# Fitting a nanobody to a helical patch on a HigA antitoxin

This site poses a problem of mixed chemistry. A binder has to cover leucine, isoleucine, alanine and aromatic side chains, presented mostly by helices, while accommodating aspartates at the margins. Covering greasy surface is generally favorable, but taking water away from a charge is costly unless a polar partner replaces it.

The target is an addiction module antidote protein of the HigA family, from Pseudomonadota, and the sequence may represent one domain of it. All structures and binding outcomes here are computational predictions, and none comes from an assay.

Target: MSREVALVHPGEILLKDWLEPLGISQYALANAIGVPRRRINEIVRGQRAISADTATRLGAFFDVDAQGWLALQAWGIG

Starting nanobody: QVQLVESGGGLVQAGDSLRLSCAASGLDSSSYRMGWFRQAPGREREFVASISYSGTTYYGTDSVKGRFAISRDNAKNTMYLQMNSLKPEDTAVYYCAAWKESSSGELLVYWGQGTQVTVSS

Structure prediction before any mutation:
């Protein structure tokens, strides 16, 4: 499928739609949810997929459905 | 319409404790997450802690974990930050924030005006 009709990479959504508006650094997010800082950085840069474990932790942190993160990733990987 | 008012800041000595409060009005409290951020002079704003309506907590750095405790009284629509074993590096303006996802999927964020915490050695 064309990326032009698909959602942006979930890492870009994480950075631009959640972290930046709240002023939460990648470092602070990684510490808060208990994952390595590199994992968050690689996700944001589009270099790492969001695993089920990471999606669950993000969902809990932001209080949103973890399936939303996984659904965005399915579109972005295509 | 939405107002967040911080209180409890002040000047204390290293090792002291301080409790910050954030009274919220104009919120449907069940749909908002709340948190504390801080900004020291010349530094970027830093995430300190957040708490969900159900009481799940997160902390932004190892330096505050175990020393700070965030809590929330949903009946009073008030959030607290208990700060123990304060250090000079905790000196900052502390901001209360509340946020939610709108029905269109956009992030809505509200900020208080801040309360100064100064920790002298």
């Amino acid at each position: 499928m064309s990326r032009e009709v698909a959602l942006v990479h979930p890492g870009e959504i994480l950075l631009k739609d959640w972290l930046e508006p709240l002023g939460i650094s990648q470092y602070a997010l990684a510490n808060a949810i208990g994952v390595p800082r590199r994992r968050i950085n690689e996700i944001v840069r589009g270099q790492r997929a969001i695993s089920a474990d990471t999606a669950t932790r993000l969902g809990a942190f932001f209080d949103v459905d973890a399936q939303g993160w996984l659904a965005l990733q399915a579109w972005g990987i295509g | 319409q939405v107002q967040l008012v911080e209180s409890g800041g002040g000047l204390v000595q290293a090792g002291d404790s301080l409790r910050l409060s954030c009274a919220a009005s104009g919120l449907d409290s069940s749909s908002y997450r709340m948190g504390w951020f801080r900004q020291a002079p010349g530094r970027e704003r830093e995430f300190v802690a957040s708490i969900s309506y159900s009481g799940t907590t997160y902390y932004g750095t190892d330096s505050v974990k175990g020393r700070f405790a965030i809590s929330r009284d949903n009946a009073k629509n008030t959030m607290y930050l208990q700060m123990n074993s304060l250090k000079p590096e905790d000196t900052a303006v502390y901001y209360c924030a509340a946020w939610k996802e709108s029905s269109s999927g956009e992030l809505l964020v509200y900020w208080g005006q801040g309360t100064q915490v100064t920790v002298s050695s």

Numbering is sequential along each chain, without antibody conventions. Mutations always belong to the nanobody, and each round modifies the current lead, the best design so far.

Initially, the nanobody's framework residues Phe37, Phe47 and Trp111 cover target Leu22, Ile24, Ala28 and Phe61. Among its binding loops, CDR1 reaches target Asp63, CDR2 rests on Ala32, Ala60 and Phe61, and CDR3 lies across Trp18, Pro21 and Leu22.

## CDR3 and CDR1 at the margins

Consider first E101R with L107P, a pair predicted to leave binding about the same. Arg101 keeps the contact with target Trp18 and adds Val64. Pro107 trades target Pro21 and Leu22 for Asp17, while the nanobody's Tyr58 leaves target Ala60. Gains and losses may cancel, and the starting design remains the current lead.

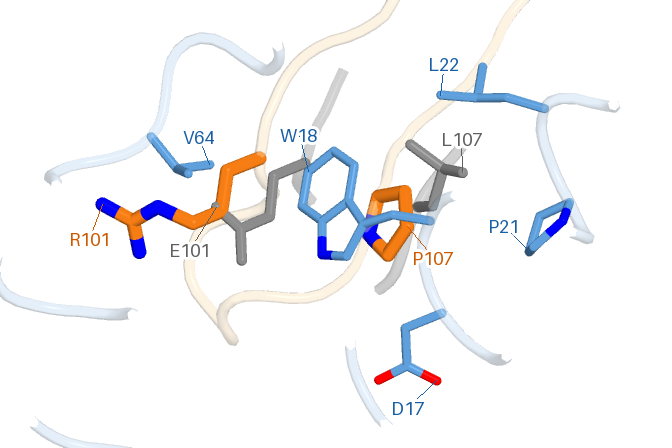
L107P and E101R near target Asp17, Trp18, Pro21, Leu22 and Val64, with old side chains gray, new ones orange and target residues blue. In every panel, a dashed line is a polar contact in that particular model; only those that persist from model to model count as bonds in the text.

With R33G and E101R, the predicted grip on the target is tighter than before. Arg33 lies against target Asp63 without forming a salt bridge. Glycine largely vacates that space, and the backbone of the nanobody's Tyr53 gains a hydrogen bond to Asp63. Arg101 still touches target Trp18. Removing bulk may let CDR2 approach, although neither mutation is isolated. Both are carried forward.

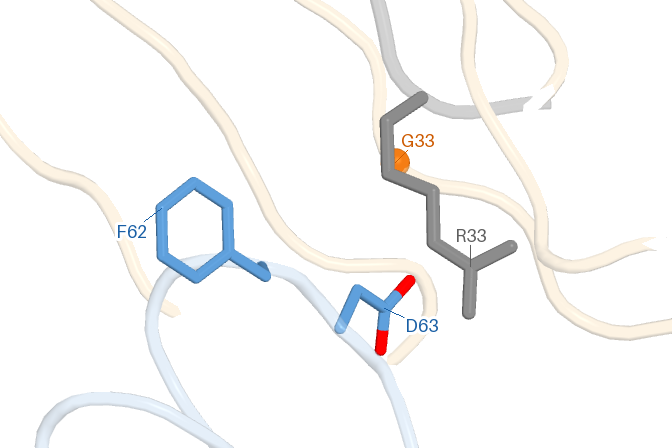
R33G beside target Phe62 and Asp63.

## CDR2 against Ala60 and Phe61

The G33Q, S50W and Y59L variant is expected to bind far less strongly. It yields no reliable bound arrangement, so its contacts cannot be read. In the current lead, Gly33 and Ser50 only graze target Asp63 and Phe61, respectively, and Tyr59's backbone bonds to target Asn31. Enlarging two small residues may crowd the interface. The mutations are dropped.

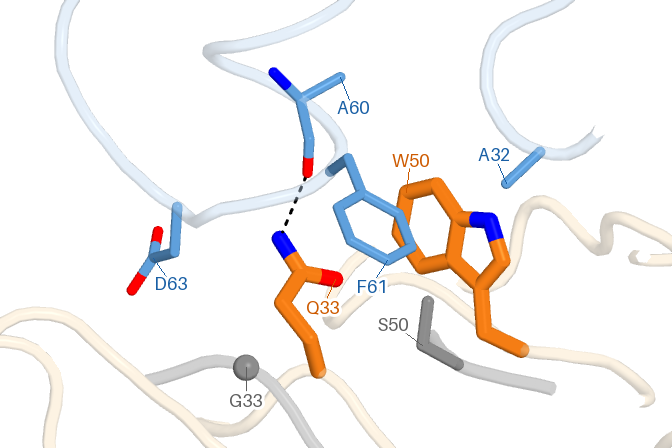
S50W and G33Q with target Ala32, Ala60, Phe61 and Asp63.

Together, S52R and Y58M severely compromise predicted affinity, and again the complex cannot be placed with confidence. Arginine replaces a small serine near target Ala60 and Asp63. Methionine replaces a tyrosine that covers target Ala32, Ala60 and Phe61 and hydrogen-bonds to the backbone of the latter two. Either could be responsible, and neither is kept.

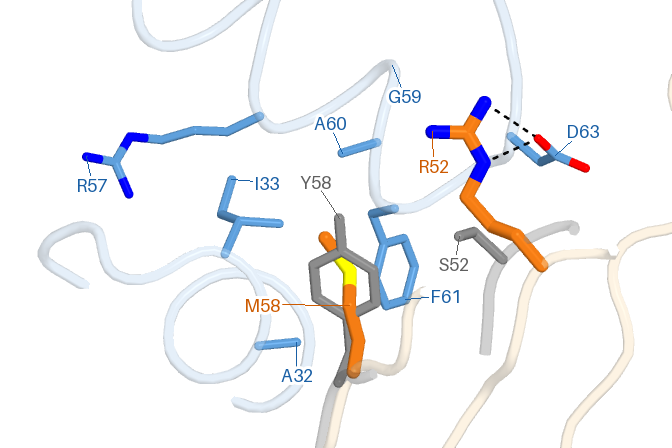
Y58M and S52R near target Ala32, Ala60, Phe61 and Asp63.

## Contacts around Asp17 and Asn31

By the model's reckoning, the E106R variant is a stronger binder than the current lead. Glu106 has no stable partner, whereas arginine touches target Asp17 and Pro21 and hydrogen-bonds to the backbone of Lys16. Its neighbor Leu107 gains a backbone-to-backbone bond with target Asp17 and a contact with Phe62, and the nanobody's Val109 reaches target Pro21. Reversing the charge near an aspartate plausibly lets CDR3 settle closer. Arg106 stays.

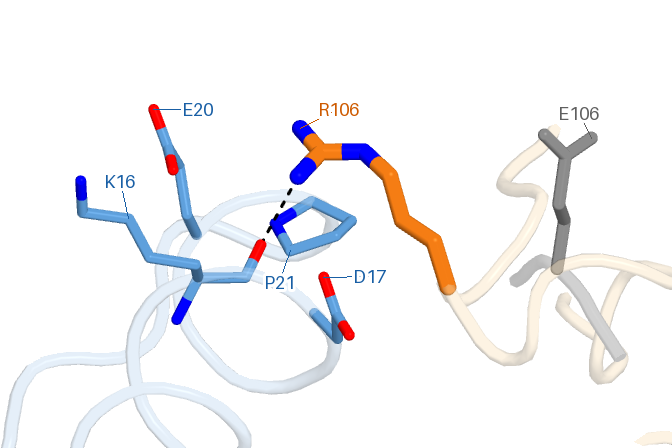
E106R beside target Lys16, Asp17, Glu20 and Pro21.

For Y59W with L107A, the computed call is better. Trp59's backbone bonds to target Asn31 and to the backbone of Ala32, both of which Tyr59 only brushes in the current lead. The nanobody's Gly60 loses its own bond to Asn31. Ala107 keeps target Asp17 and Trp18 but gives up Pro21, Leu22 and Phe62. Better backbone pairing may outweigh the lost packing, though the contributions cannot be separated. Both mutations are retained.

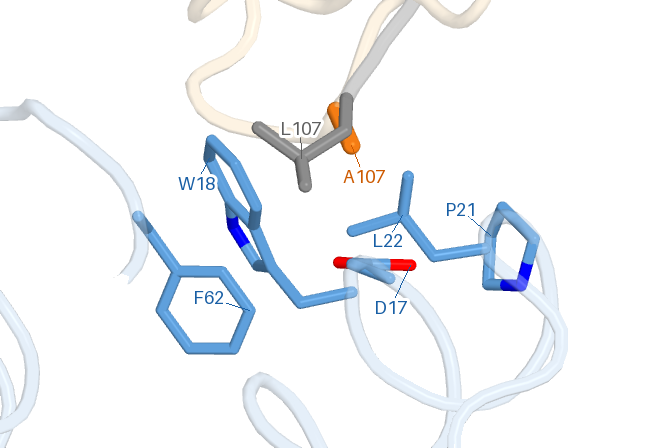
L107A with target Asp17, Trp18, Pro21, Leu22 and Phe62.

## The Asp63 loop and the neighboring surface

Consider M34R, Y53K and R101E, which together are predicted to improve binding. Lys53 preserves the backbone bond to target Asp63 and adds both a salt bridge and a hydrogen bond to that residue's backbone. Arg34 only skims Asp63, and the restored Glu101 touches target Trp18 just as arginine does. The new charge pair is the likeliest explanation, but it is not tested alone. All three enter the current lead.

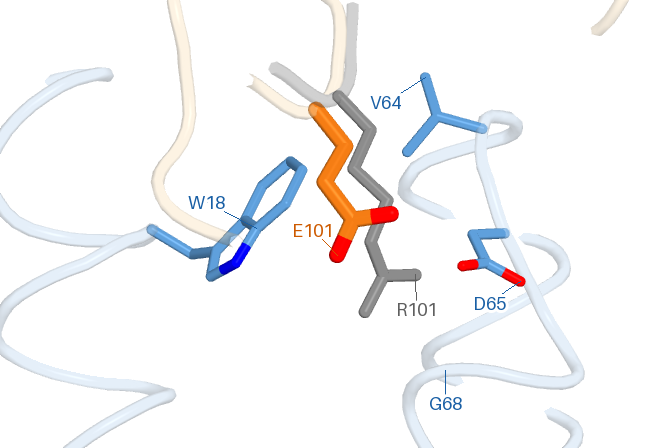
R101E near target Trp18, Val64 and Asp65.

The modelled grip of the Y58M, R106D and A107P variant is much looser than before. Met58 retains tyrosine's packing partners, but Asp106 puts a negative charge close to target Asp17. Pro107, which has no amide hydrogen, loses the backbone bond to Asp17, and the nanobody's Gly105 loses its bond to target Trp18. Repulsion and broken hydrogen bonds probably both contribute. The set is discarded.

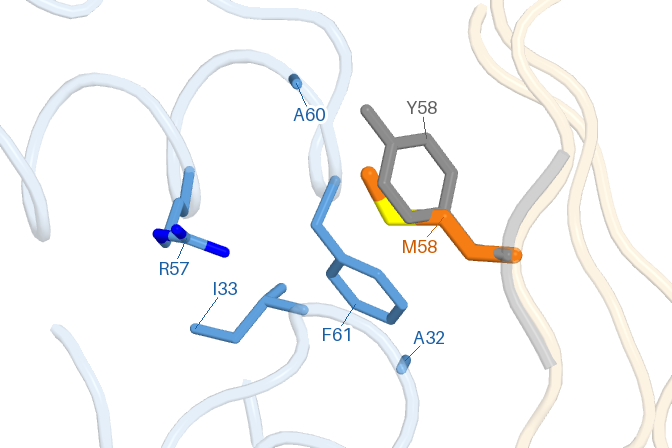
Y58M against target Ala32, Ala60 and Phe61.

The G33N and G105T variant is expected to bind less strongly. Asn33 presses on target Asp63, while the nanobody's Ser52 loses contact there and Lys53 loses its backbone-mediated bonds. Thr105 lacks glycine's backbone bond to target Trp18. Either glycine may allow a closer fit than a larger residue can, and both remain in place.

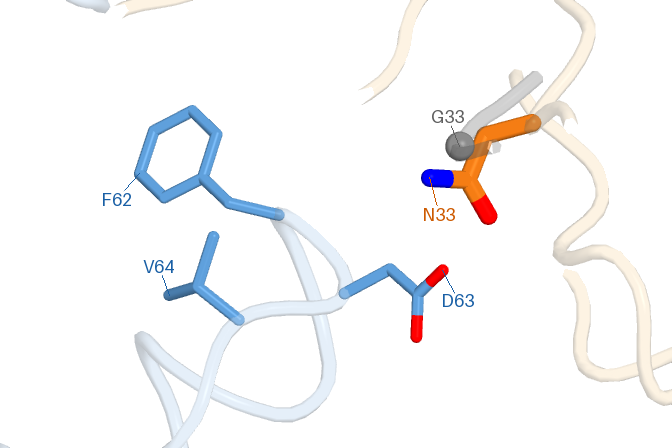
G33N beside target Phe62, Asp63 and Val64.

The W59Y and W99F pair compromises predicted affinity. Tyr59 loses the backbone bonds to target Asn31 and Ala32, although neighboring Gly60 recovers one to Asn31. Phe99 touches target Leu22 and Phe62 but lacks the indole NH with which tryptophan bonds to Phe62's backbone. Lys53's salt bridge to target Asp63 also disappears. The current lead keeps both tryptophans.

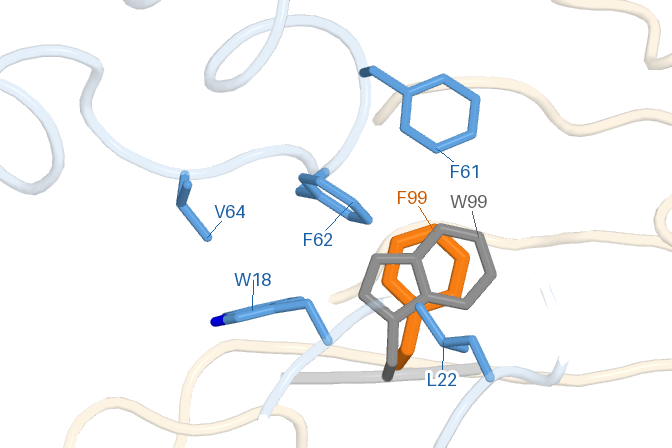
W99F among target Trp18, Leu22, Phe61 and Phe62.

In the model, G33W alone makes a weaker binder than the current lead. Tryptophan adds packing against target Phe62 and Asp63, but the nanobody's Ser52 loses Asp63, and Lys53 loses its salt bridge and a hydrogen bond there. As with asparagine, the side chain seems to get in CDR2's way. Gly33 stays.

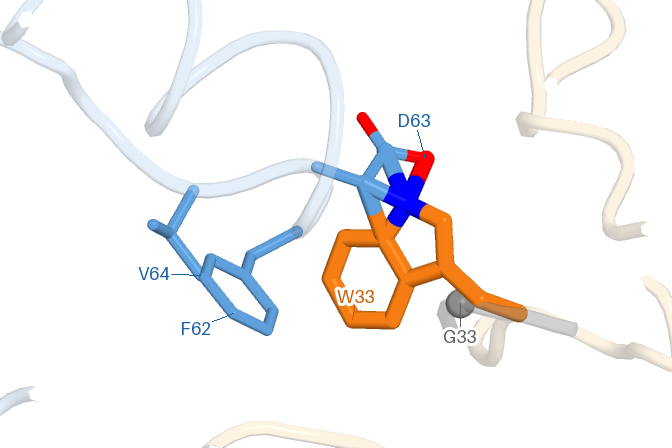
G33W against target Phe62, Asp63 and Val64.

## CDR3 along the Asp17 helix

For Y32R, S104R and A107N, the predicted call is worse. Neither arginine gains a firm partner. Asn107 still touches target Trp18 but loses the backbone bond to Asp17, and the nanobody's Lys53 loses its salt bridge to target Asp63. Extra positive charge apparently offers little without a well-placed acid. None is adopted.

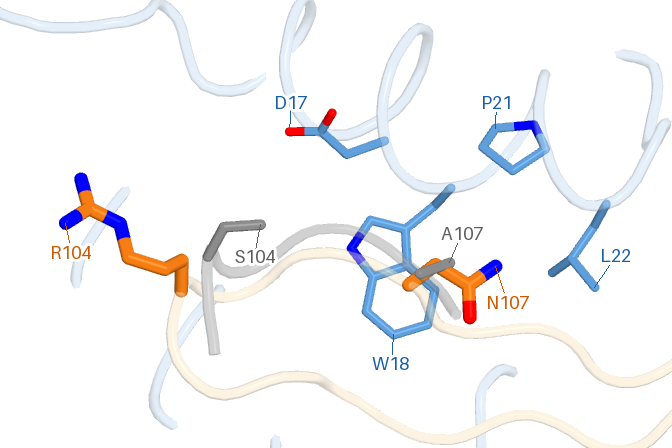
A107N and S104R near target Asp17, Trp18, Pro21 and Leu22.

Consider R106K, which is predicted to leave binding essentially unchanged. Lysine lies against target Asp17 just as arginine does, suggesting that a long, positive side chain matters more than the guanidinium group itself. The current lead keeps arginine.

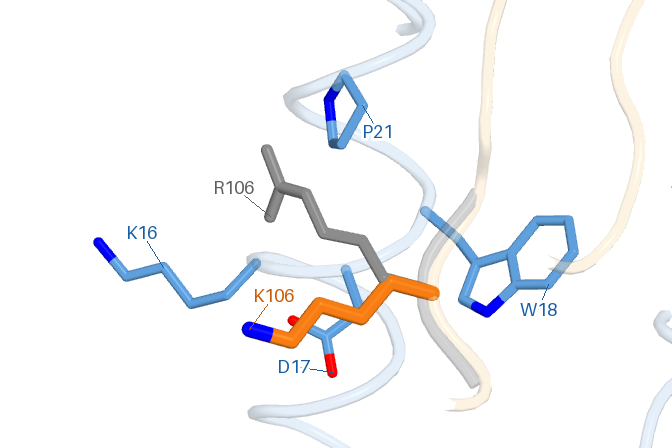
R106K beside target Lys16, Asp17, Trp18 and Pro21.

## Aromatic positions across the patch

With W59S and A107Y, the computed grip is far looser than before. Ser59 loses the backbone bonds to target Asn31 and Ala32. Tyr107 gains target Leu22 but forfeits the bond to Asp17. The nanobody's Phe47 also leaves target Ala28, and the Asp63 salt bridge breaks, suggesting a wider shift in the fit. Neither mutation is kept.

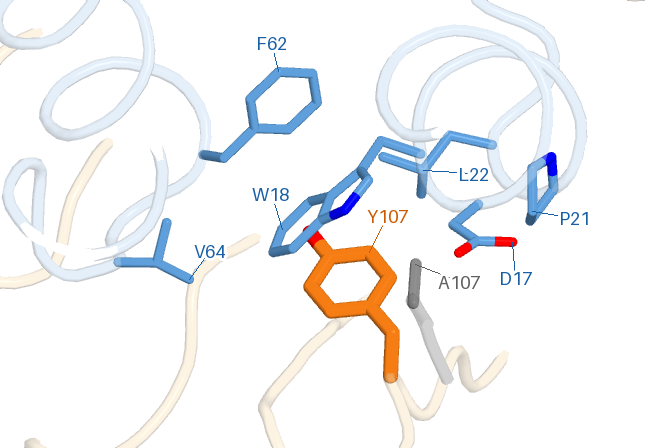
A107Y with target Asp17, Trp18, Pro21 and Leu22.

The variant carrying only W99F is expected to bind less strongly. Phenylalanine again packs against target Leu22 and Phe62 without the backbone hydrogen bond, and the nanobody's Ser52 and Lys53 again lose contacts with target Asp63. This mutation suffices for a predicted loss, perhaps because tryptophan's bond positions the adjacent Asp63 for CDR2. Trp99 stays.

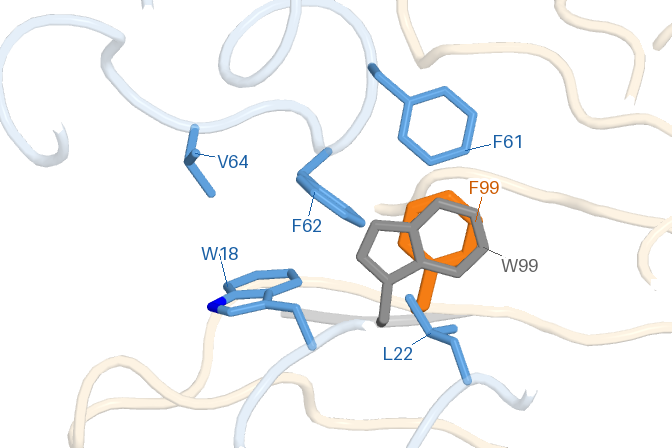
W99F near target Trp18, Leu22, Phe62 and Val64.

Combining S52N, Y58D and W59D sharply compromises modelled affinity. Asn52 gains a bond to the backbone of target Ala60, but Asp58 loses contact with that residue, and Asp59 loses the backbone bonds to target Asn31 and Ala32. Carboxylates are probably poor replacements for rings on this largely nonpolar surface. The set is dropped.

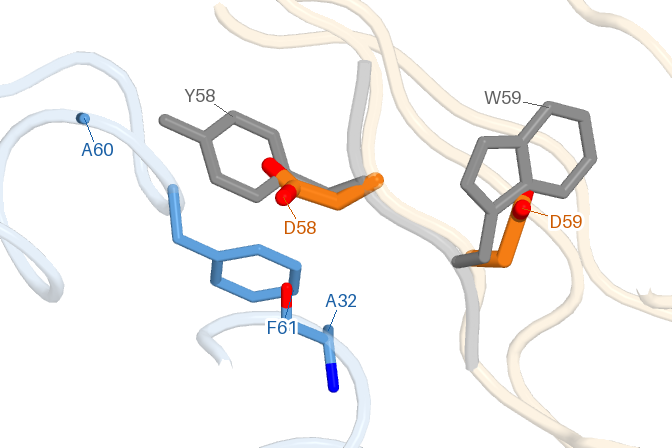
Y58D and W59D beside target Ala32, Ala60 and Phe61.

By the model's reckoning, the Y58K variant is a weaker binder than the current lead. Lysine still touches target Ala32 and Phe61 but misses Ala60. A flexible, charged chain likely covers this surface less well than a flat ring. Tyr58 stays.

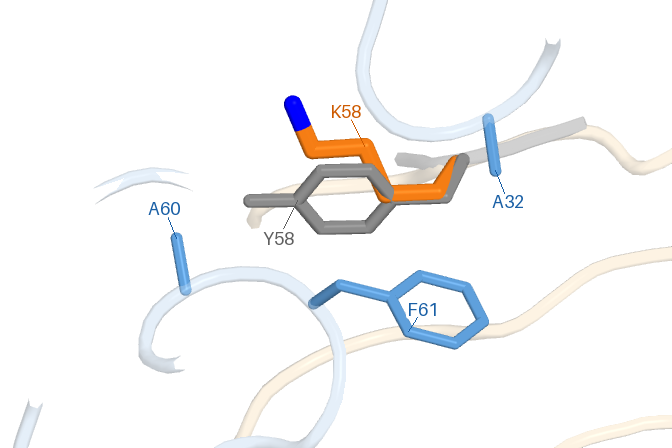
Y58K against target Ala32, Ala60 and Phe61.

## The assembled interface

The best design comes from round seven and differs from the start by R33G, M34R, Y53K, Y59W, E106R and L107A. It is predicted to bind far better than the starting nanobody, with a confidently modelled interface.

Final nanobody: QVQLVESGGGLVQAGDSLRLSCAASGLDSSSYGRGWFRQAPGREREFVASISKSGTTYWGTDSVKGRFAISRDNAKNTMYLQMNSLKPEDTAVYYCAAWKESSSGRALVYWGQGTQVTVSS

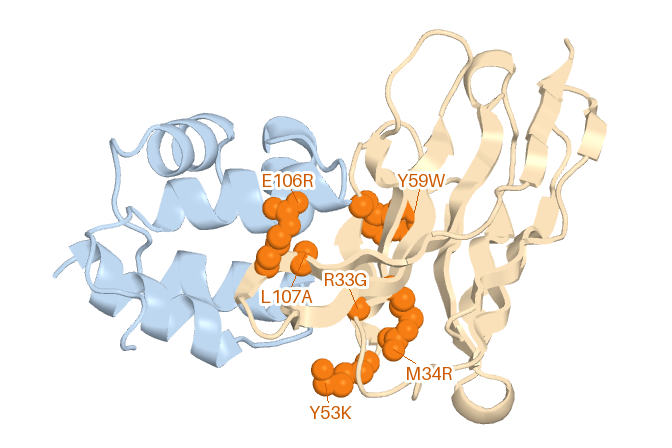
The whole final complex, with the target pale blue, the nanobody pale orange and side chains that differ from the start as orange spheres.

## What this target wants from a binder

The predictions favor a hydrophobic center with precisely placed polar contacts around it. The nanobody's Phe37, Phe47, Val109 and Trp111 cover the patch around target Leu22 and Ile24, although they are never varied. Tyrosine suits position 58, over target Ala32, Ala60 and Phe61. Tryptophan suits position 99, where it bonds to the backbone of target Phe62. It also appears to suit position 59, whose backbone pairs with target Asn31 and Ala32, though that evidence comes from combined mutations.

At the acidic margins, the predictions favor arginine or lysine at 106, beside target Asp17, and probably lysine at 53, beside target Asp63. Glycine at 33 appears to leave room for the latter contact. Gly105 and Ala107 support CDR3's backbone bonds to target Trp18 and Asp17, though neither position is varied alone.

The modelled liabilities are bulk at 33, negative charge at 106, charged replacements for Tyr58 and loss of the hydrogen-bond donor at 99. Added packing tends not to pay when it displaces the hydrogen bonds at the rim.